# Redesigning a minibinder against an MPN domain

The binder covers a mixed surface on an MPN domain-containing protein from Candidatus Verstraetearchaeota: a helix rich in acidic residues, beside a hydrophobic patch with exposed backbone along one edge.

Target sequence: MFKQVQISRDALEAFLEMCREMYPNENIMLIRGKIKGDKAVVSEFLIPPFSTYGKGFSGFSTHMIPFDLSIIGVAHSHPSGNASPSTEDLNYFYGRLMIIAGWPYAERDIRAYNSKGERLDITIL

Starting binder, 66 residues: MTRAEVVEQQIRQARAMLRAFARSHGVSPEEARRMKREAKRLYRETGGEGLLFSQSDLREILEEVQ

In silico complex, binder last:
């Protein structure tokens, strides 16, 4: 079970900028990365394909995510500023990793969680 | 969601990703305009069904317009 998440600075800045652009609406992205022993290494965030936008939770359908081993999770924003996962976030958990950014979307506002809702440590590369 | 609403959302995300990329890579205004044109072309070709943009895609586009 991995316990830490490493994110490149380029990926983090892109994700947070997209969160700010979408405000006050949620921003939803796919996480590309690898699990290496005790850590998840996040290389980039991907704009989801057209088919994932639909009638699922918050207009997003996790079952429509393409099969791709490099997609290790889903990241989204909370315009409320609360970066804790909701019950719905955990019910619709995808992959191995969930990342949540809370308004105002600074570096300190990002959190990472496993499928049990346990918080993971984040290191910016 | 309607098709138009999804397209608008994907375009907003792509614009924000390009802004962040341009800032962190020192992209000139002329290069950014060329990248935007190429990104729009790729979006039309895929109908939004490809994973539209990652930083890796933008890096490749920058190499093409340089």

All structures and binding outcomes here come from computation, not measurement. Each design alters the template, the best binder so far, and is compared with it.

## Design 1

With lysine in place of His25, serine in place of Gly48 and leucine in place of Phe53, predicted binding is far worse than the template's. The changed positions keep their contacts, but binder Glu49 loses a hydrogen bond to the backbone of target Ser51. Leucine may cover target Ile47 less well than the ring does.

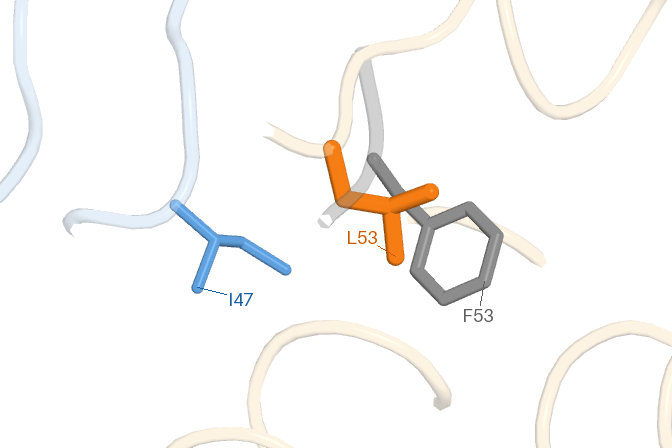
Leucine in place of Phe53 beside target Ile47, with the old side chain gray, the new one orange and target residues blue. Dashes in these pictures mark polar contacts in a single prediction; some don't hold up in repeat predictions, and the text doesn't count them.

## Design 2

The variant with tryptophan in place of Gln13, leucine in place of Ala14 and tyrosine in place of Ser56 seems, in the model, to bind less strongly. Tryptophan reaches more hydrophobic surface, but binder Arg3, Val6 and Gln9 each lose a packing partner, suggesting crowding. Tyrosine gives up serine's hydrogen bonds to target Glu44.

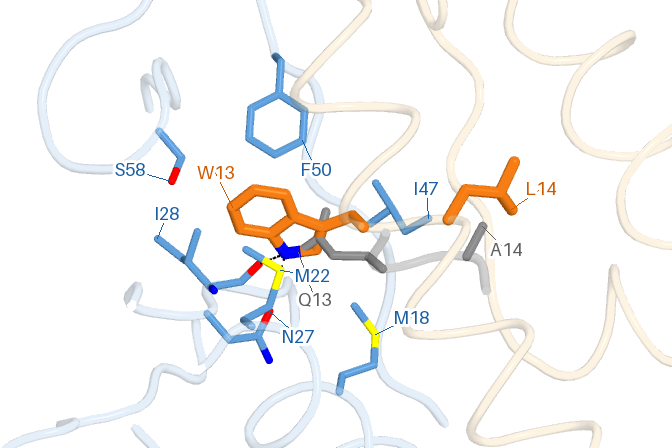
Tryptophan in place of Gln13 and leucine in place of Ala14, near target Met18, Met22, Ile47 and Phe50.

## Design 3

Phenylalanine in place of Arg19, arginine in place of Leu51 and glutamate in place of Leu52 leave predicted binding about as it is. Salt bridges to target Glu17 and Glu21 disappear, while binder Glu52 forms one with target Arg32, close to the like-charged target Asp68. The gains and losses may cancel.

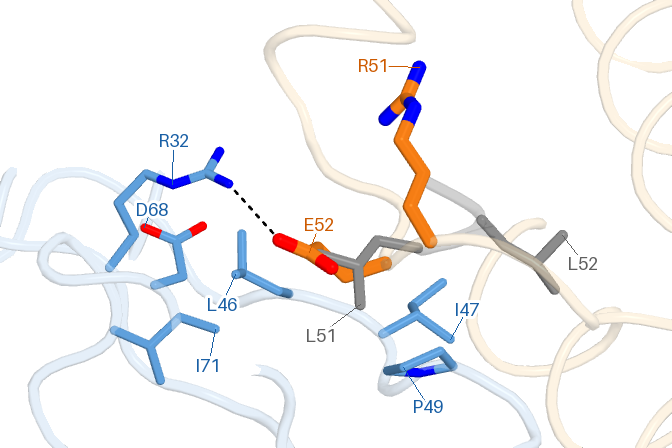
Glutamate in place of Leu52 and arginine in place of Leu51 near target Arg32, Pro49 and Asp68, with the old binder overlaid on the new pose.

## Design 4

Swapping in glutamine in place of Ala20 and threonine in place of Glu31 gives a stronger predicted binder. Glutamine extends along the acidic helix, hydrogen bonding to target Asp10 and resting against target Glu13. Binder Ser24 and Gln55 also bond to that aspartate. Binder Thr31 makes no lasting contact, so glutamine is the likelier cause. Both changes enter the template.

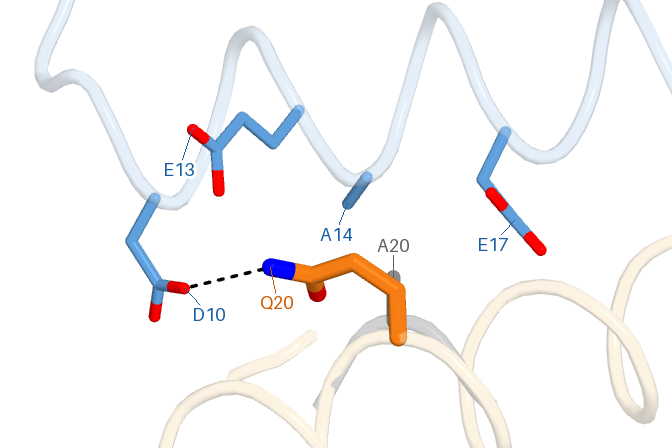
Glutamine in place of Ala20, with target Asp10, Glu13, Ala14 and Glu17.

## Design 5

With alanine in place of Gln10 and aspartate in place of Ser54, computed binding is much worse. Alanine loses the hydrogen bond to the backbone of target Pro48 and most packing against target Ile47. Aspartate pairs with target Arg32 but sits near target Glu44, which probably repels it.

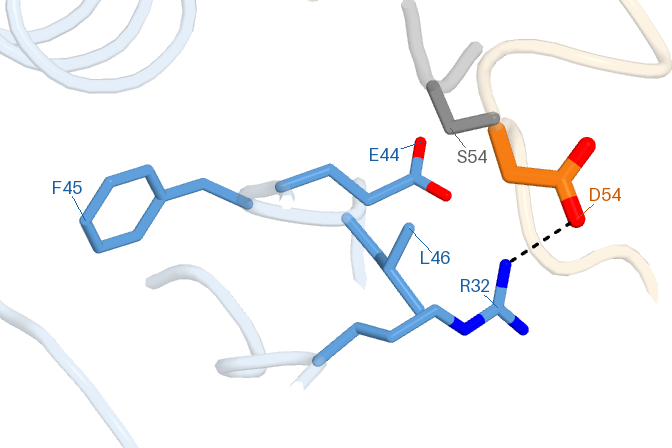
Aspartate in place of Ser54, near target Arg32 and Glu44.

## Design 6

A variant carrying methionine in place of Gln10 and leucine in place of Glu49 is predicted to bind far less strongly. The model cannot place it reliably. In the template, these side chains hydrogen bond to target Pro48 and Ser51 respectively, a role neither hydrophobic replacement is suited to.

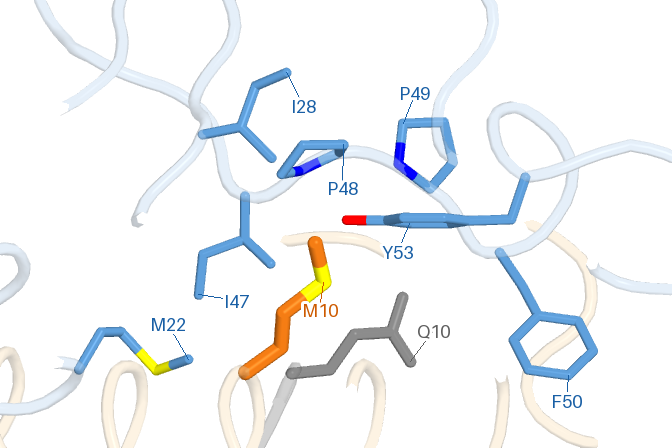
Methionine in place of Gln10 near target Ile47, Pro48 and Phe50, with the variant overlaid on the template's pose.

## Design 7

Phenylalanine in place of Thr2 and methionine in place of Phe53 weaken predicted binding. The new ring meets target Phe57, and methionine keeps the packing on target Ile47 while adding a backbone hydrogen bond. These contacts do not explain the decline.

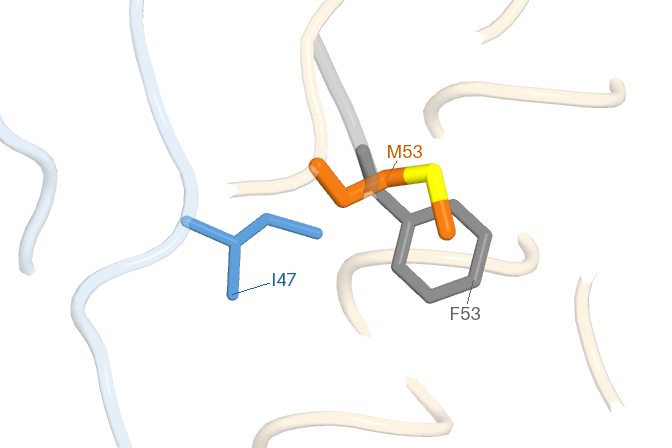
Methionine in place of Phe53, beside target Ile47.

## Design 8

Introducing tyrosine in place of Gln13 and valine in place of Glu49 yields a weaker modelled binder. Like tryptophan, tyrosine touches more of the hydrophobic patch while binder Arg3, Val6 and Gln9 lose contacts, again suggesting excess bulk. Valine also abandons glutamate's contacts with target Phe50 and Ser51.

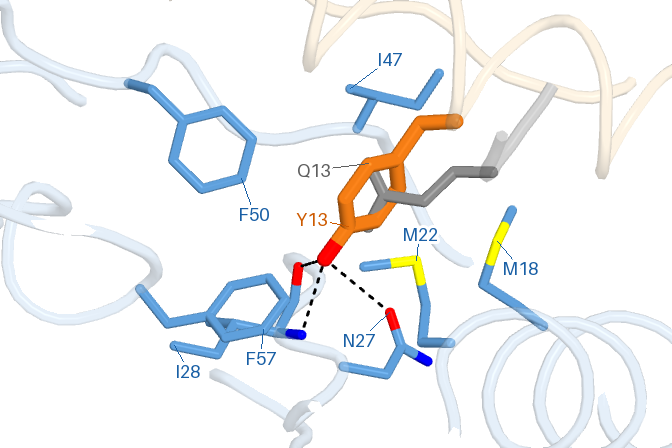
Tyrosine in place of Gln13, among target Met18, Met22, Ile47 and Phe50.

## Design 9

Predicted binding with lysine in place of Gln9, glutamate in place of Gln20 and phenylalanine in place of Leu51 is far below the template's. Glutamate brings negative charge beside target Glu13 and Glu17, a plausible penalty, and the bonds from binder positions 20 and 24 to target Asp10 vanish. Lysine loses the hydrogen bond to target Tyr53, while phenylalanine only grazes the target.

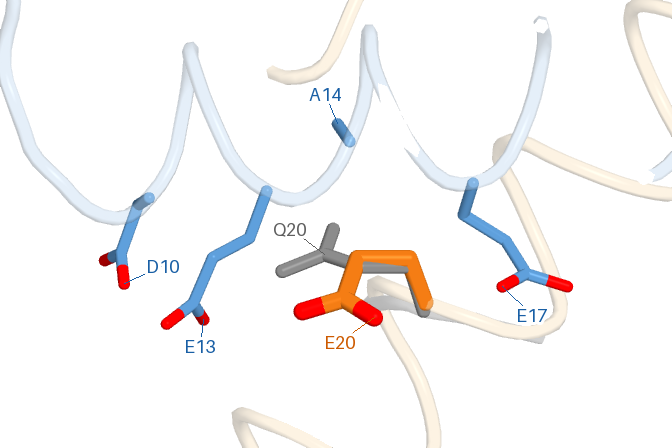
Glutamate in place of Gln20, near target Asp10, Glu13 and Glu17.

## Design 10

The variant with asparagine in place of Val6 appears to bind much less strongly in the model. Asparagine still lies against target Phe50 and Tyr53, but an amide is costly to bury against aromatic rings and fits a helix poorly. This lone change suggests that the position needs a nonpolar side chain.

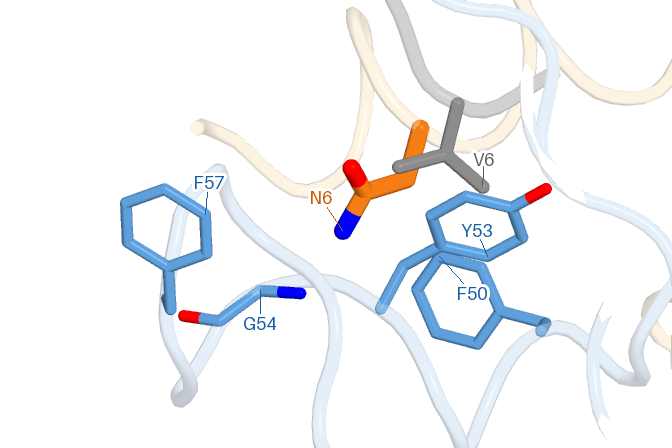
Asparagine in place of Val6, beside target Phe50 and Tyr53.

## Design 11

Isoleucine in place of Leu51 leaves computed binding essentially unchanged. Leucine only brushes target Ile47 and isoleucine makes no persistent contact, so this loop position probably contributes little.

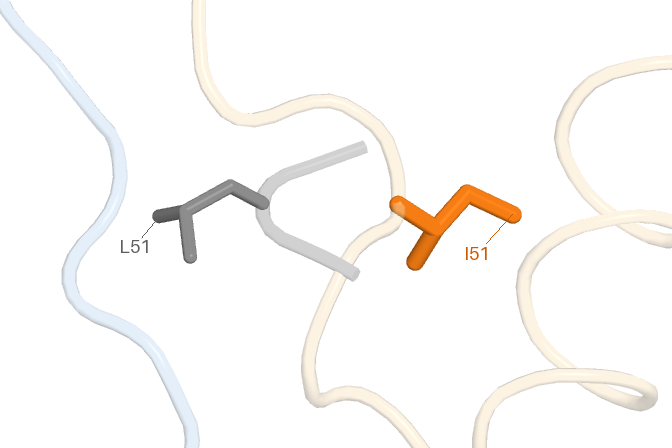
Isoleucine in place of Leu51, with the old binder overlaid on the new pose and no target residue near enough to draw.

## Design 12

Combining threonine in place of Val6, phenylalanine in place of Gln13 and isoleucine in place of Leu51 makes a far weaker predicted binder. No reliable pose emerges. Since isoleucine is tolerated alone, suspicion falls on the added polarity at binder position 6, the ring at position 13, or both.

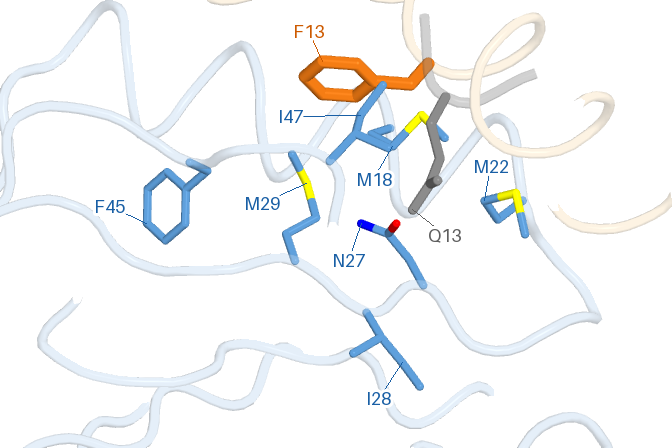
Phenylalanine in place of Gln13, near target Met18, Met22, Met29 and Ile47.

## Design 13

With methionine in place of Gln9, predicted binding is better than the template's. Methionine keeps the contact with target Met22 and trades a hydrogen bond to target Tyr53 for packing against it. A flexible nonpolar chain seems to suit these neighbours better than an amide. This change is carried forward.

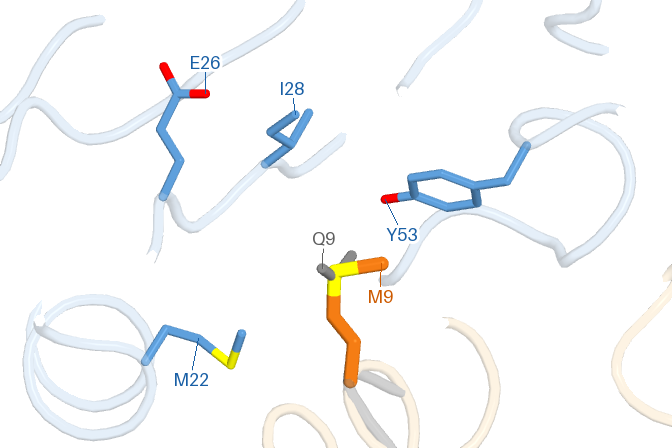
Methionine in place of Gln9, near target Met22 and Tyr53.

## Design 14

The model suggests that the variant with glutamate in place of Arg3 and asparagine in place of Gln20 binds far less strongly. Asparagine, one carbon shorter than glutamine, no longer reaches target Asp10 or Glu13, and binder Ser24 loses its bond to that aspartate. Glutamate still touches target Phe50, though its charge may suit this acidic surface poorly.

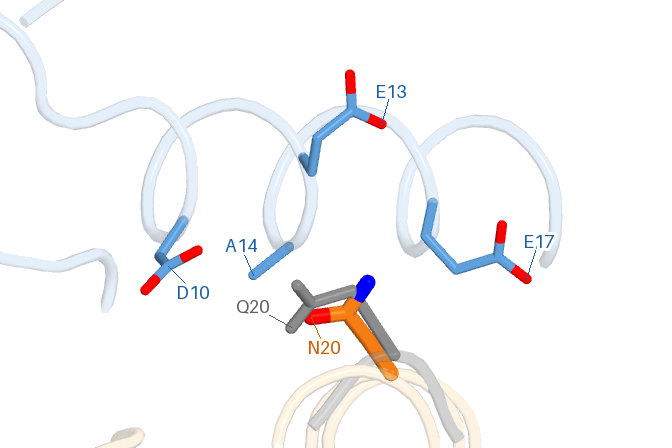
Asparagine in place of Gln20, with target Asp10, Glu13, Ala14 and Glu17.

## Design 15

Leucine in place of Gln13, valine in place of Leu52 and tyrosine in place of Leu62 strengthen predicted binding. Leucine gives up hydrogen bonds to target Asn27 and the backbone of target Ile28, but adds target Met18 and Met29 to its packing, apparently filling the patch without a ring's bulk. Valine keeps the contacts with target Leu46 and Pro49, and tyrosine makes no lasting contact. Leucine is the probable contributor, though it is not tested alone. All three join the template.

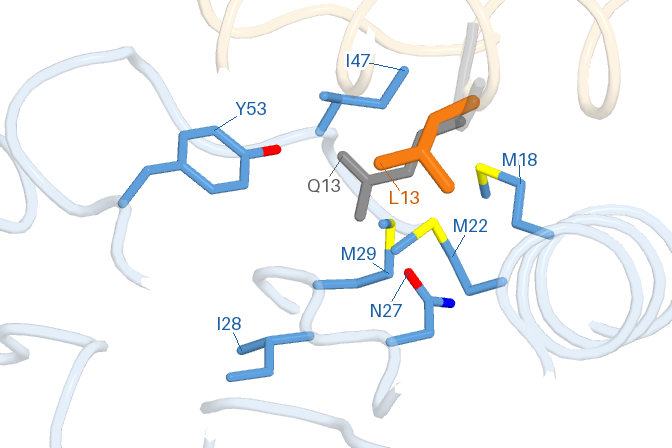
Leucine in place of Gln13, among target Met18, Met22, Met29 and Ile47.

## Design 16

Swapping in glutamate in place of Leu13 and leucine in place of Phe53 leaves a much weaker predicted binder. Glutamate loses target Met18 and puts a charge among nonpolar side chains, where shedding water is probably expensive. Binder Leu53 keeps its contacts with target Ile47, but it also features in design 1 and may share responsibility.

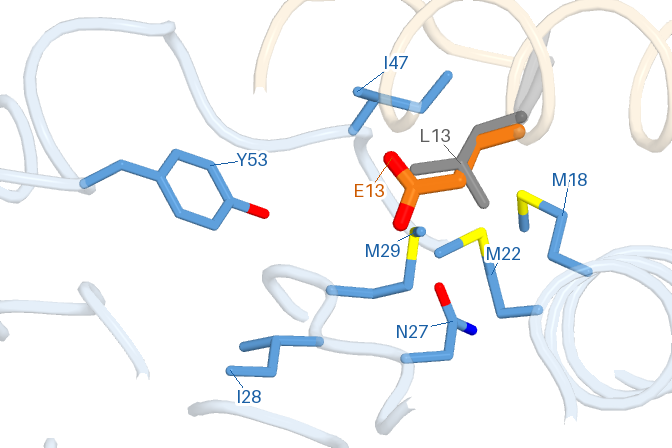
Glutamate in place of Leu13, among target Met18, Met22, Met29 and Ile47.

## Design 17

With glutamine in place of Met9, glutamine in place of Leu13 and alanine in place of Gln20, modelled binding is far worse. These reversions restore hydrogen bonds to target Tyr53, Asn27 and Ile28, but sacrifice packing on target Met18 and Met29 and bonds to target Asp10 and Glu13. The three positions together appear to account for much of the earlier gain.

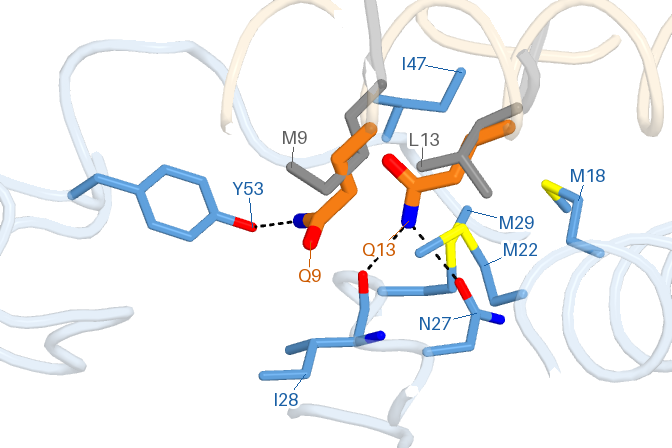
Glutamines in place of Leu13 and Met9, near target Met22, Asn27, Ile47 and Tyr53.

## Design 18

The variant with isoleucine in place of Met9, leucine in place of Gly48 and aspartate in place of Leu51 is expected to bind about as strongly as the template. Isoleucine retains target Met22 but not Tyr53, a loss that new backbone bonding between binder Glu49 and target Ser51 may offset. Leucine preserves the backbone hydrogen bond to target Phe50, and aspartate stays peripheral.

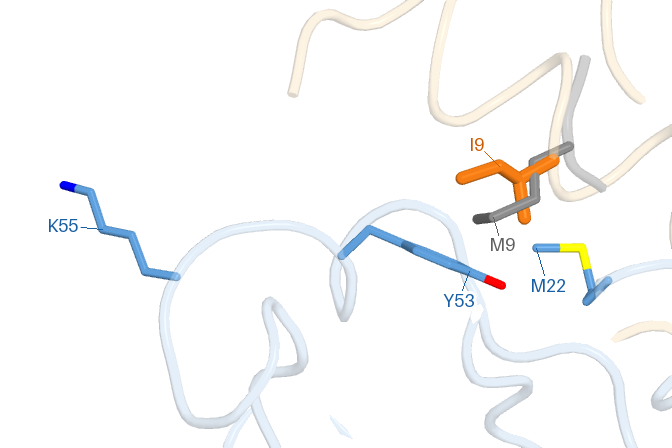
Isoleucine in place of Met9, near target Met22 and Tyr53.

## Design 19

Tyrosine in place of Ala16 and valine in place of Glu49 sharply weaken predicted binding. The model finds no dependable pose. Alanine sits against target Glu17, Met18 and Glu21, probably leaving no room for a ring. Valine, also present in design 8, may add to the loss.

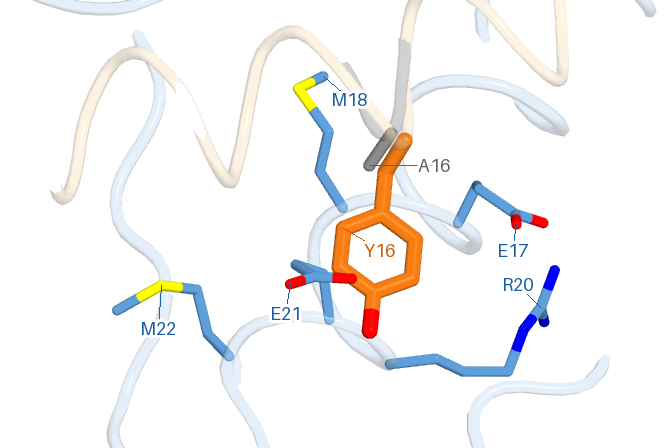
Tyrosine in place of Ala16 near target Glu17, Met18 and Glu21, with the variant overlaid on the template's pose.

## What this target wants

Design 15 is the best overall, with a confidently modelled interface and predicted binding far better than the starting binder's. It carries six changes: Met9, Leu13, Gln20, Thr31, Val52 and Tyr62.

Final binder: MTRAEVVEMQIRLARAMLRQFARSHGVSPETARRMKREAKRLYRETGGEGLVFSQSDLREIYEEVQ

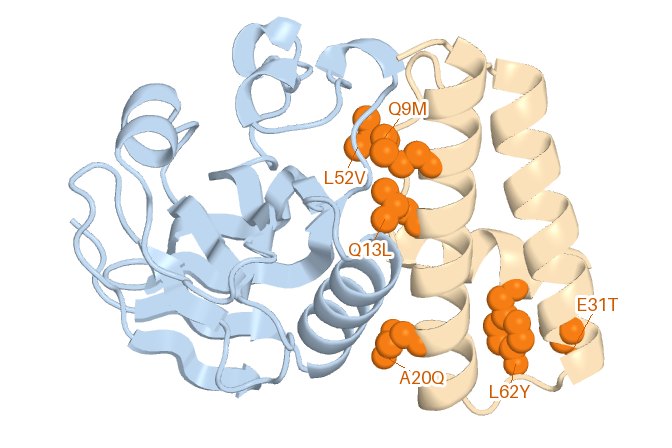
The final complex, with the target pale blue, the binder pale orange and side chains that differ from the start as orange spheres.

The predictions favor moderately sized nonpolar side chains on the binder's first helix. Val6 lies on target Phe50 and Tyr53, Met9 on target Met22 and Tyr53, and Leu13 among target Met18, Met22, Met29 and Ile47. Binder position 16 seems best kept small.

Toward the acidic helix, they favor a long, neutral hydrogen bond donor: binder Gln20 reaches target Asp10 and Glu13. Binder Arg12, Arg19 and Arg23 supply salt bridges, though Arg19 may be replaceable.

Along the patch's edge, they favor keeping binder Gln10 bonded to the backbone of target Pro48, Glu49 against target Phe50, Phe53 on target Ile47, and Ser54 and Ser56 bonded to target Glu44. Binder position 51 appears tolerant.

The clearest thing to avoid is a polar residue at binder position 6. From designs with several changes, the predictions also argue against rings at binder positions 13 and 16, acids at 13, 20 and 54, shortening 20, and nonpolar replacements at 10 and 49.